# Reshaping a minibinder against a Nocardia DUF6301 family protein

The binder covers a sheet of strands and its bordering loops on the target, a DUF6301 family protein from Nocardia. This surface mixes exposed aromatic rings with positively charged arginines and lysines. The 79-residue minibinder lays its first and third helices across it.

Target sequence: MYADIEGAVRLVRHAAEFEWTWSESDLRDFSLRVNWRLEFIQDGAAKLVTDFAVNRRDARVFLFHSRIEYISAPVSDVIVPKGRDVADQALWRFRDLGSALSEGLGMPYQVREFSSGDEIFWKLSKVVVALMRSSRAVHMFIYSPQRWELDEEMRRQDAETQELYEEE

Starting binder: SKEELIVILIEKVAELERLVIRGGSDDDDDDEGIEKANKLMEEIEKLMEEAGLDKDTSALGQMAEDIYEEFEEIIEEEQ

Modelled complex:
């Protein structure tokens, strides 16, 4: 499994510097800045082609009332065949990416570990950058702060509900 | 309203993507993940019909199909 660490670092540097308004027009302007190809924007969905040296270069965007919620893209190869070595490689690539991004962004805001995967978040002035590991790949998410706060509130509410069920 | 249906649809497609990105269900590569993905796809198709969106020409419909095909590839390799 290959991870495009240099590509991910360049993406994040551009995302940190970009003057986000989170409007739909940001997708065209940002795509030009990072040299991605914007394929379409229609009906609250958008697709871009990344320049990463990995086997899947589709970046996906969801928009709510014409505002960007987040951009997602794989920053590693996506390996379809299941295996323990693939899962180990995903973890190694995730750690390599996390280390490289922390050098550029500073200490993570939060690190989460789940049985199904791991997540690292960096909270910047106009963007939240996330790195997410599965057993088959590492993806990057570039969040609007508004969408990130909504997801965090929903996660907090779900956790409180879970704790109520687990208390005896 | 159609606007409310499209909002729910967007969230369902995003949920399907996160399911596929995380490599299936939380219970590993079992039938539960397959059933959840199939249920999401059925809900997406119903919402598209209610919203009057064509699955073959709508961007959301095409994205949902692409995501589901990625999931199918994972399932086929596990069998």
């Amino acid at each position: 499994m290959y991870a495009d660490i240099e590509g991910a670092v360049r993406l994040v540097r551009h995302a940190a510097e970009f003057e986000w308004t989170w409007s739909e027009s940001d997708l065209r302007d940002f795509s030009l800045r990072v040299n991605w190809r914007l394929e379409f924007i229609q009906d609250g969905a958008a697709k871009l082609v990344t320049d990463f040296a990995v086997n899947r270069r589709d970046a996906r965007v969801f928009l709510f009332h014409s505002r960007i919620e987040y951009i997602s893209a794989p920053v590693s190869d996506v390996i379809v065949p299941k295996g323990r070595d693939v899962a180990d490689q995903a973890l190694w690539r995730f750690r390599d990416l996390g280390s490289a991004l922390s050098e550029g962004l500073g200490m993570p805001y939060q690190v989460r570990e789940f049985s199904s995967g791991d997540e690292i978040f960096w909270k910047l002035s106009k963007v939240v950058v996330a790195l997410m590991r599965s057993s088959r790949a590492v993806h990057m998410f570039i969040y609007s702060p508004q969408r990130w706060e909504l997801d965090e509130e929903m996660r907090r509410q779900d956790a409180e509900t879970q704790e109520l069920y687990e208390e005896e | 309203s159609k606007e409310e249906l499209i909002v729910i649809l967007i969230e369902k497609v995003a949920e399907l993507e996160r399911l596929v990105i995380r490599g299936g269900s939380d219970d590993d590569d079992d039938d539960e993940g397959i059933e959840k993905a199939n249920k999401l796809m059925e809900e997406i198709e119903k919402l598209m019909e209610e919203a009057g969106l064509d699955k073959d020409t709508s961007a959301l419909g095409q994205m949902a199909e692409d995501i589901y095909e990625e999931f199918e590839e994972i399932i086929e390799e596990e069998q």

Every structure and outcome here is computed, and none was measured experimentally. Each trial alters the reference, the best design so far. Target residues are labelled as such, and all others belong to the binder.

## 1. What does G24F do?

G24, in the loop after helix 1, has no steady contact with the target.

Result: The variant scores above the starting design and becomes the reference. F24 finds no steady partner either, while R18 settles against target Y70 and E78 stops packing against target K82. These contacts do not clearly explain the gain.

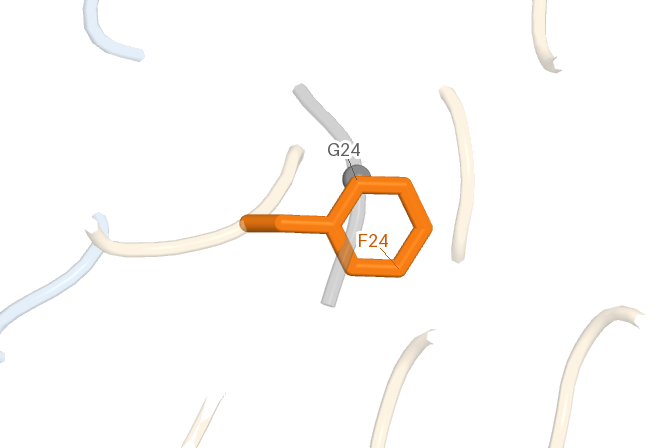
G24F, with no target residue near enough to draw; close-ups show old side chains in gray, new ones in orange and target residues in blue. The close-ups each come from a single predicted structure, whose polar contacts are dashed; the discussion ignores those that don't recur across predictions.

## 2. How does E11D+E17P fare?

Both sit in helix 1. E11 touches target F64 and pairs with target R147. E17 forms a salt bridge with target R60, lies against target F62 and hydrogen-bonds to target Y70 and S72.

Result: The pair is expected to hurt greatly and is dropped. The binder can no longer be placed with confidence. Proline, which disrupts helices and cannot replace those polar bonds, is the likelier cause, though neither substitution is tested alone.

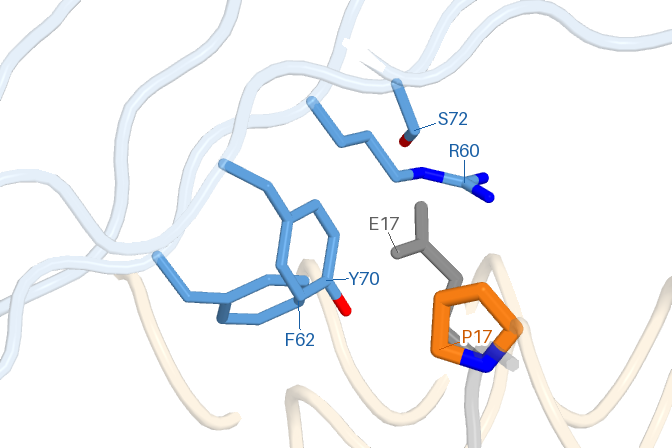
E17P with target R60, F62, Y70 and S72.

## 3. What follows from I67Q+E70I?

In helix 3, I67 grazes target R60 and F62, and E70 forms a salt bridge with target R60.

Result: The variant scores far below the reference and has no reliable binding position. Losing a charge pair while reversing the helix's local pattern of oily and polar residues may be responsible.

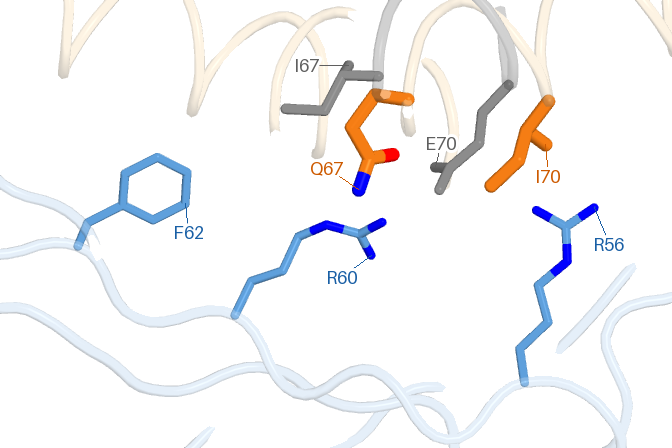
I67Q+E70I with target R56, R60 and F62.

## 4. What is the effect of L60Y?

L60, early in helix 3, rests against target D43 and A45.

Result: This substitution is predicted to destabilize the complex severely, leaving the binder's placement uncertain. A rigid ring probably fits this turn of the target less well than the smaller leucine, which stays.

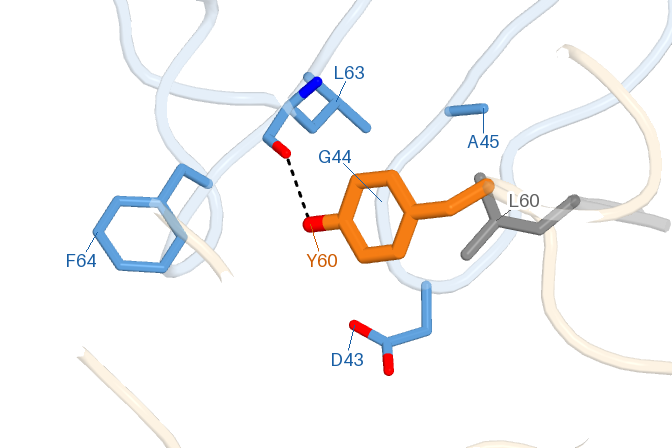
L60Y with target D43, G44, A45, L63 and F64.

## 5. How does E11K+A14S compare?

E11 touches target F64 and lies between opposite charges, target R147 and E69. A14, a helical turn along, contacts target F62, and its backbone hydrogen-bonds to target Y70.

Result: The prediction is essentially unchanged, so the reference stands. K11 still touches target F64, S14 keeps alanine's contacts and adds packing with target Y70, and R18 loses its hydrogen bond to that tyrosine. At position 11, losing both an attraction and a repulsion may even out.

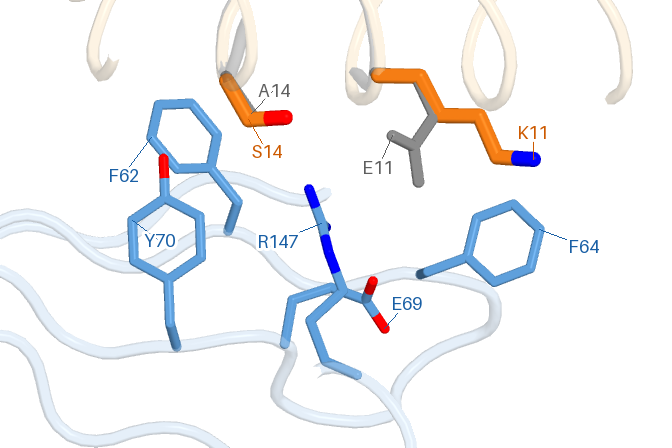
E11K+A14S with target F62, F64, E69, Y70 and R147.

## 6. What happens with E70D?

E70 reaches from helix 3 to pair with target R60.

Result: The variant scores level with the reference and is not kept. D70 forms salt bridges with target R56 and R60, while R18 loses its hydrogen bond to target Y70 and S25 leaves target S116. Negative charge seems to matter more here than length.

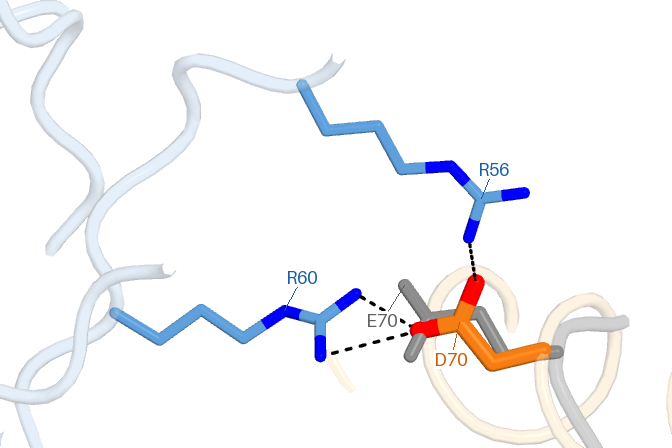
E70D with target R56 and R60.

## 7. Where does E17H+A59G land?

E17 bonds to target R60, Y70 and S72. A59, in helix 3, leans on target F40 and Q42.

Result: The pair is expected to make little difference, and the reference holds. H17 still touches target R60 and F62 and bonds to target Y70, but loses the salt bridge and the bond to target S72. G59 only brushes the target, while the T57 backbone gains a hydrogen bond to target Q42. A gain at one site could be masking a loss at the other.

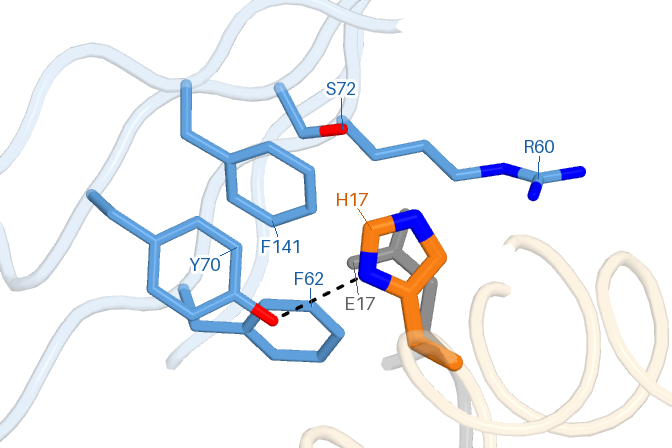
E17H with target R60, F62, Y70, S72 and F141.

## 8. What does E17R do?

E17 lies over target F62, its carboxylate held by target R60, Y70 and S72.

Result: The variant falls far below the reference, with no dependable predicted arrangement. A long, positive side chain probably repels target R60 and fits poorly among the hydroxyl groups.

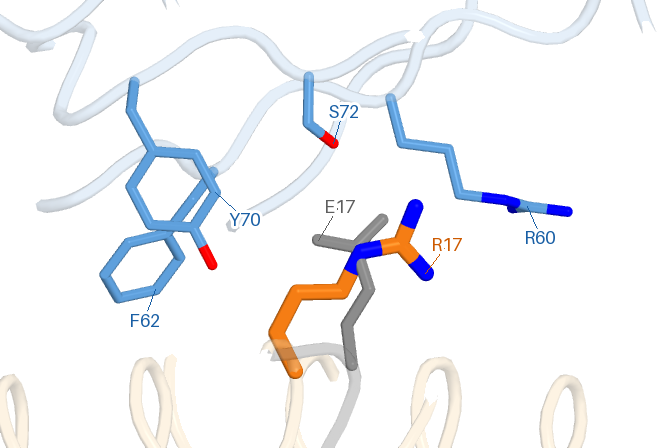
E17R with target R60, F62, Y70 and S72.

## 9. How does R18W+A59L+E70R fare?

R18, in helix 1, touches and hydrogen-bonds to target Y70, near the like charge of target R147. A59 meets target F40 and Q42, and E70 pairs with target R60.

Result: Together these are expected to hurt badly, and none is kept. No confident complex emerges. R70 may repel the target's arginines, and the other two may crowd the interface, but their effects cannot be separated.

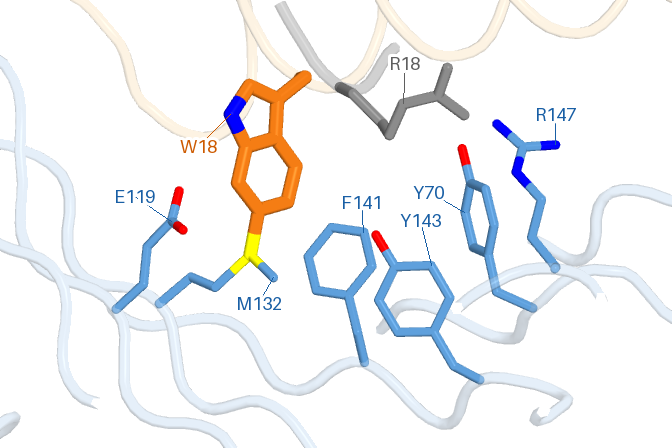
R18W with target Y70, E119, M132, F141, Y143 and R147.

## 10. What follows from A59G+E77A?

At opposite ends of helix 3, A59 touches target F40 and Q42, and E77 touches target V80 and P81.

Result: The pair is predicted to stabilize the complex and joins G24F in the reference. The G59 backbone hydrogen-bonds to target D43, A77 retains contact with target V80, and D26 packs against target K82. The bond from T57 to target Q42 appears as in trial 7, suggesting that glycine lets the backbone approach, though its contribution is not isolated.

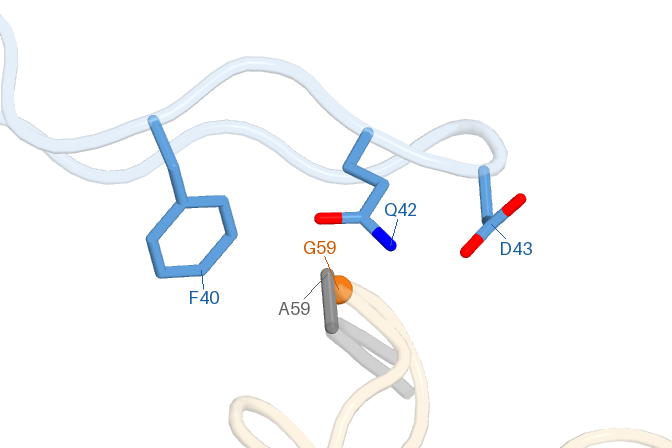
A59G with target F40, Q42 and D43.

## 11. What is the effect of R22Y?

R22, at the end of helix 1, forms a salt bridge with target E119.

Result: The variant scores below the reference and is set aside. Y22 hydrogen-bonds to target E119 and touches target M132, but hydrogen bonds from R18 to target Y70 and from G59 to target D43 disappear. The added packing apparently does not repay the lost salt bridge and bonds.

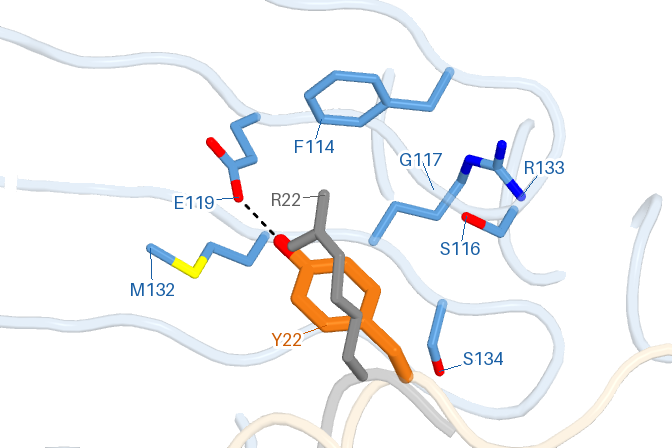
R22Y with target E119, M132, R133, S134 and their neighbours.

## 12. How does D27Y+L53Y compare?

Both are loop residues: D27 skims target S115, and L53 skims target D43.

Result: This combination is expected to hurt and is dropped. Y53 lies against target D43, but Y27 has no lasting partner. Target K82 loses its packing with D26 and its salt bridge with E78, perhaps because the binder's acidic loop shifts.

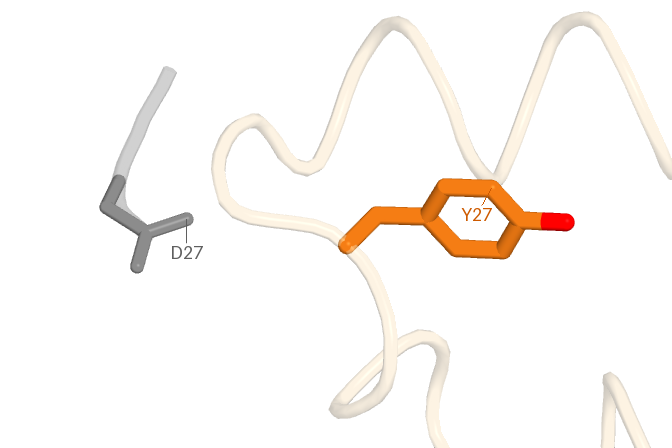
D27Y, with no target residue near enough to draw.

## 13. What happens with A14I+R22F+D26E?

A14 touches target F62, R22 pairs with target E119, and loop residue D26 pairs with target K82.

Result: The trio is expected to help and enters the reference. I14 spans target F62 and Y70, and F22 nestles against target M132, R133, S134 and F141. E26 hydrogen-bonds to the backbone of target G83 and R84, and the G23 backbone bonds to target R136. Broader hydrophobic contact and a better anchored loop plausibly outweigh the lost salt bridges, but no single substitution can take the credit.

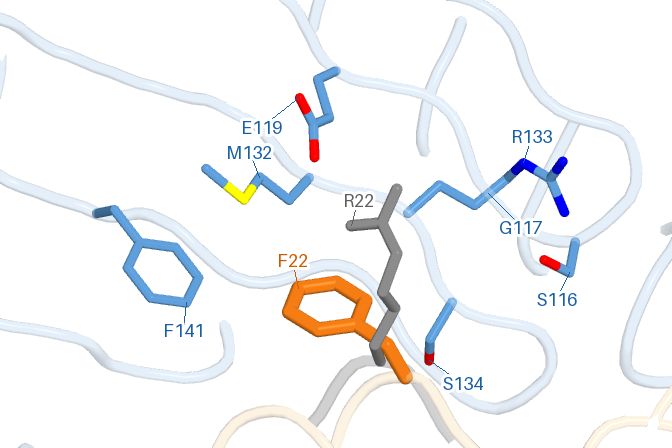
R22F with target E119, M132, R133, S134, F141 and their neighbours.

## 14. Where does I14Y land?

I14 sits against the rings of target F62 and Y70.

Result: The change is predicted to destabilize the complex strongly, so I14 stays. Y14 touches target Y70 and hydrogen-bonds to target D151 but leaves target F62, which alanine, serine and isoleucine all contact. Tyrosine is probably too large for that spot.

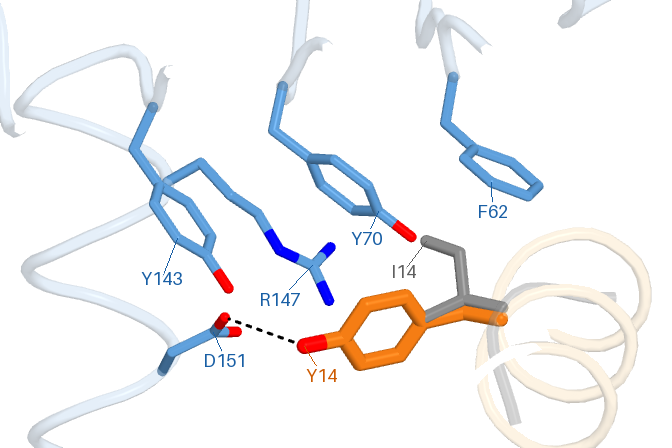
I14Y with target F62, Y70, Y143, R147 and D151.

## 15. What does E17R+I21V do?

E17 bonds to target R60, Y70 and S72. I21, also in helix 1, touches target H139, and its backbone bonds to target S134.

Result: The variant scores far below the reference. V21 preserves both contacts, whereas R17 keeps only its packing with target F62. The backbone bonds from G23 and F24 to target R136 also vanish. Given trial 8, the charge reversal is the likely cause.

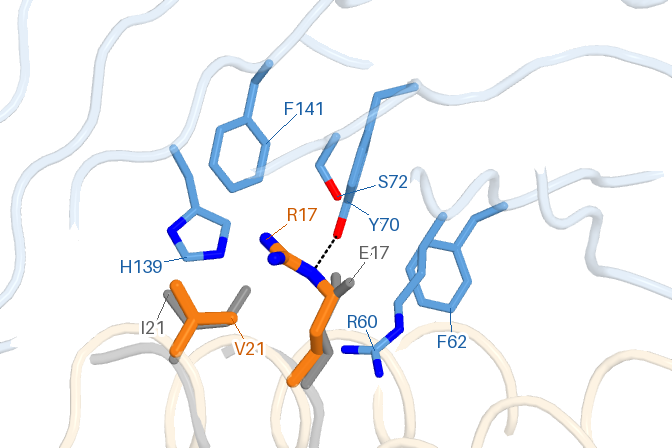
E17R+I21V with target R60, F62, Y70, S72, H139 and F141.

## Which design comes out on top?

The design from trial 13, carrying A14I+R22F+G24F+D26E+A59G+E77A, scores far above the start and has a confidently predicted interface.

Final binder: SKEELIVILIEKVIELERLVIFGFSEDDDDDEGIEKANKLMEEIEKLMEEAGLDKDTSGLGQMAEDIYEEFEEIIEAEQ

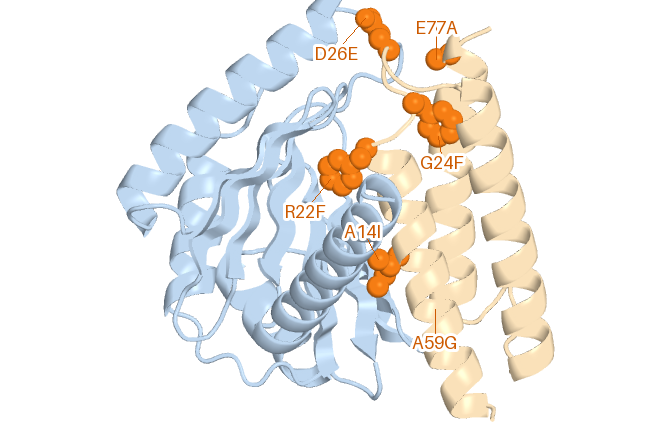
The final complex, with the target pale blue, the binder pale orange and side chains that differ from the start as orange spheres.

## What does this target want from a binder?

The predictions favor hydrophobic cover for the target's sheet. V7 and I10 meet target F64, while V13, I14 and M63 surround target F62, and F22 reaches target M132 and F141.

They also favor acids facing the target's positive charges: E17 at target R60, either acid at position 70 near target R56 and R60, and D66 at target K47. At the edges, G59 and E26 hydrogen-bond to the target's backbone, although these two, like I14 and F22, were tried only in combinations.

The predictions argue against arginine at position 17 and tyrosine at 14, 22 or 60. Less directly, combined substitutions warn against putting proline in helix 1 or removing the negative charge at position 70.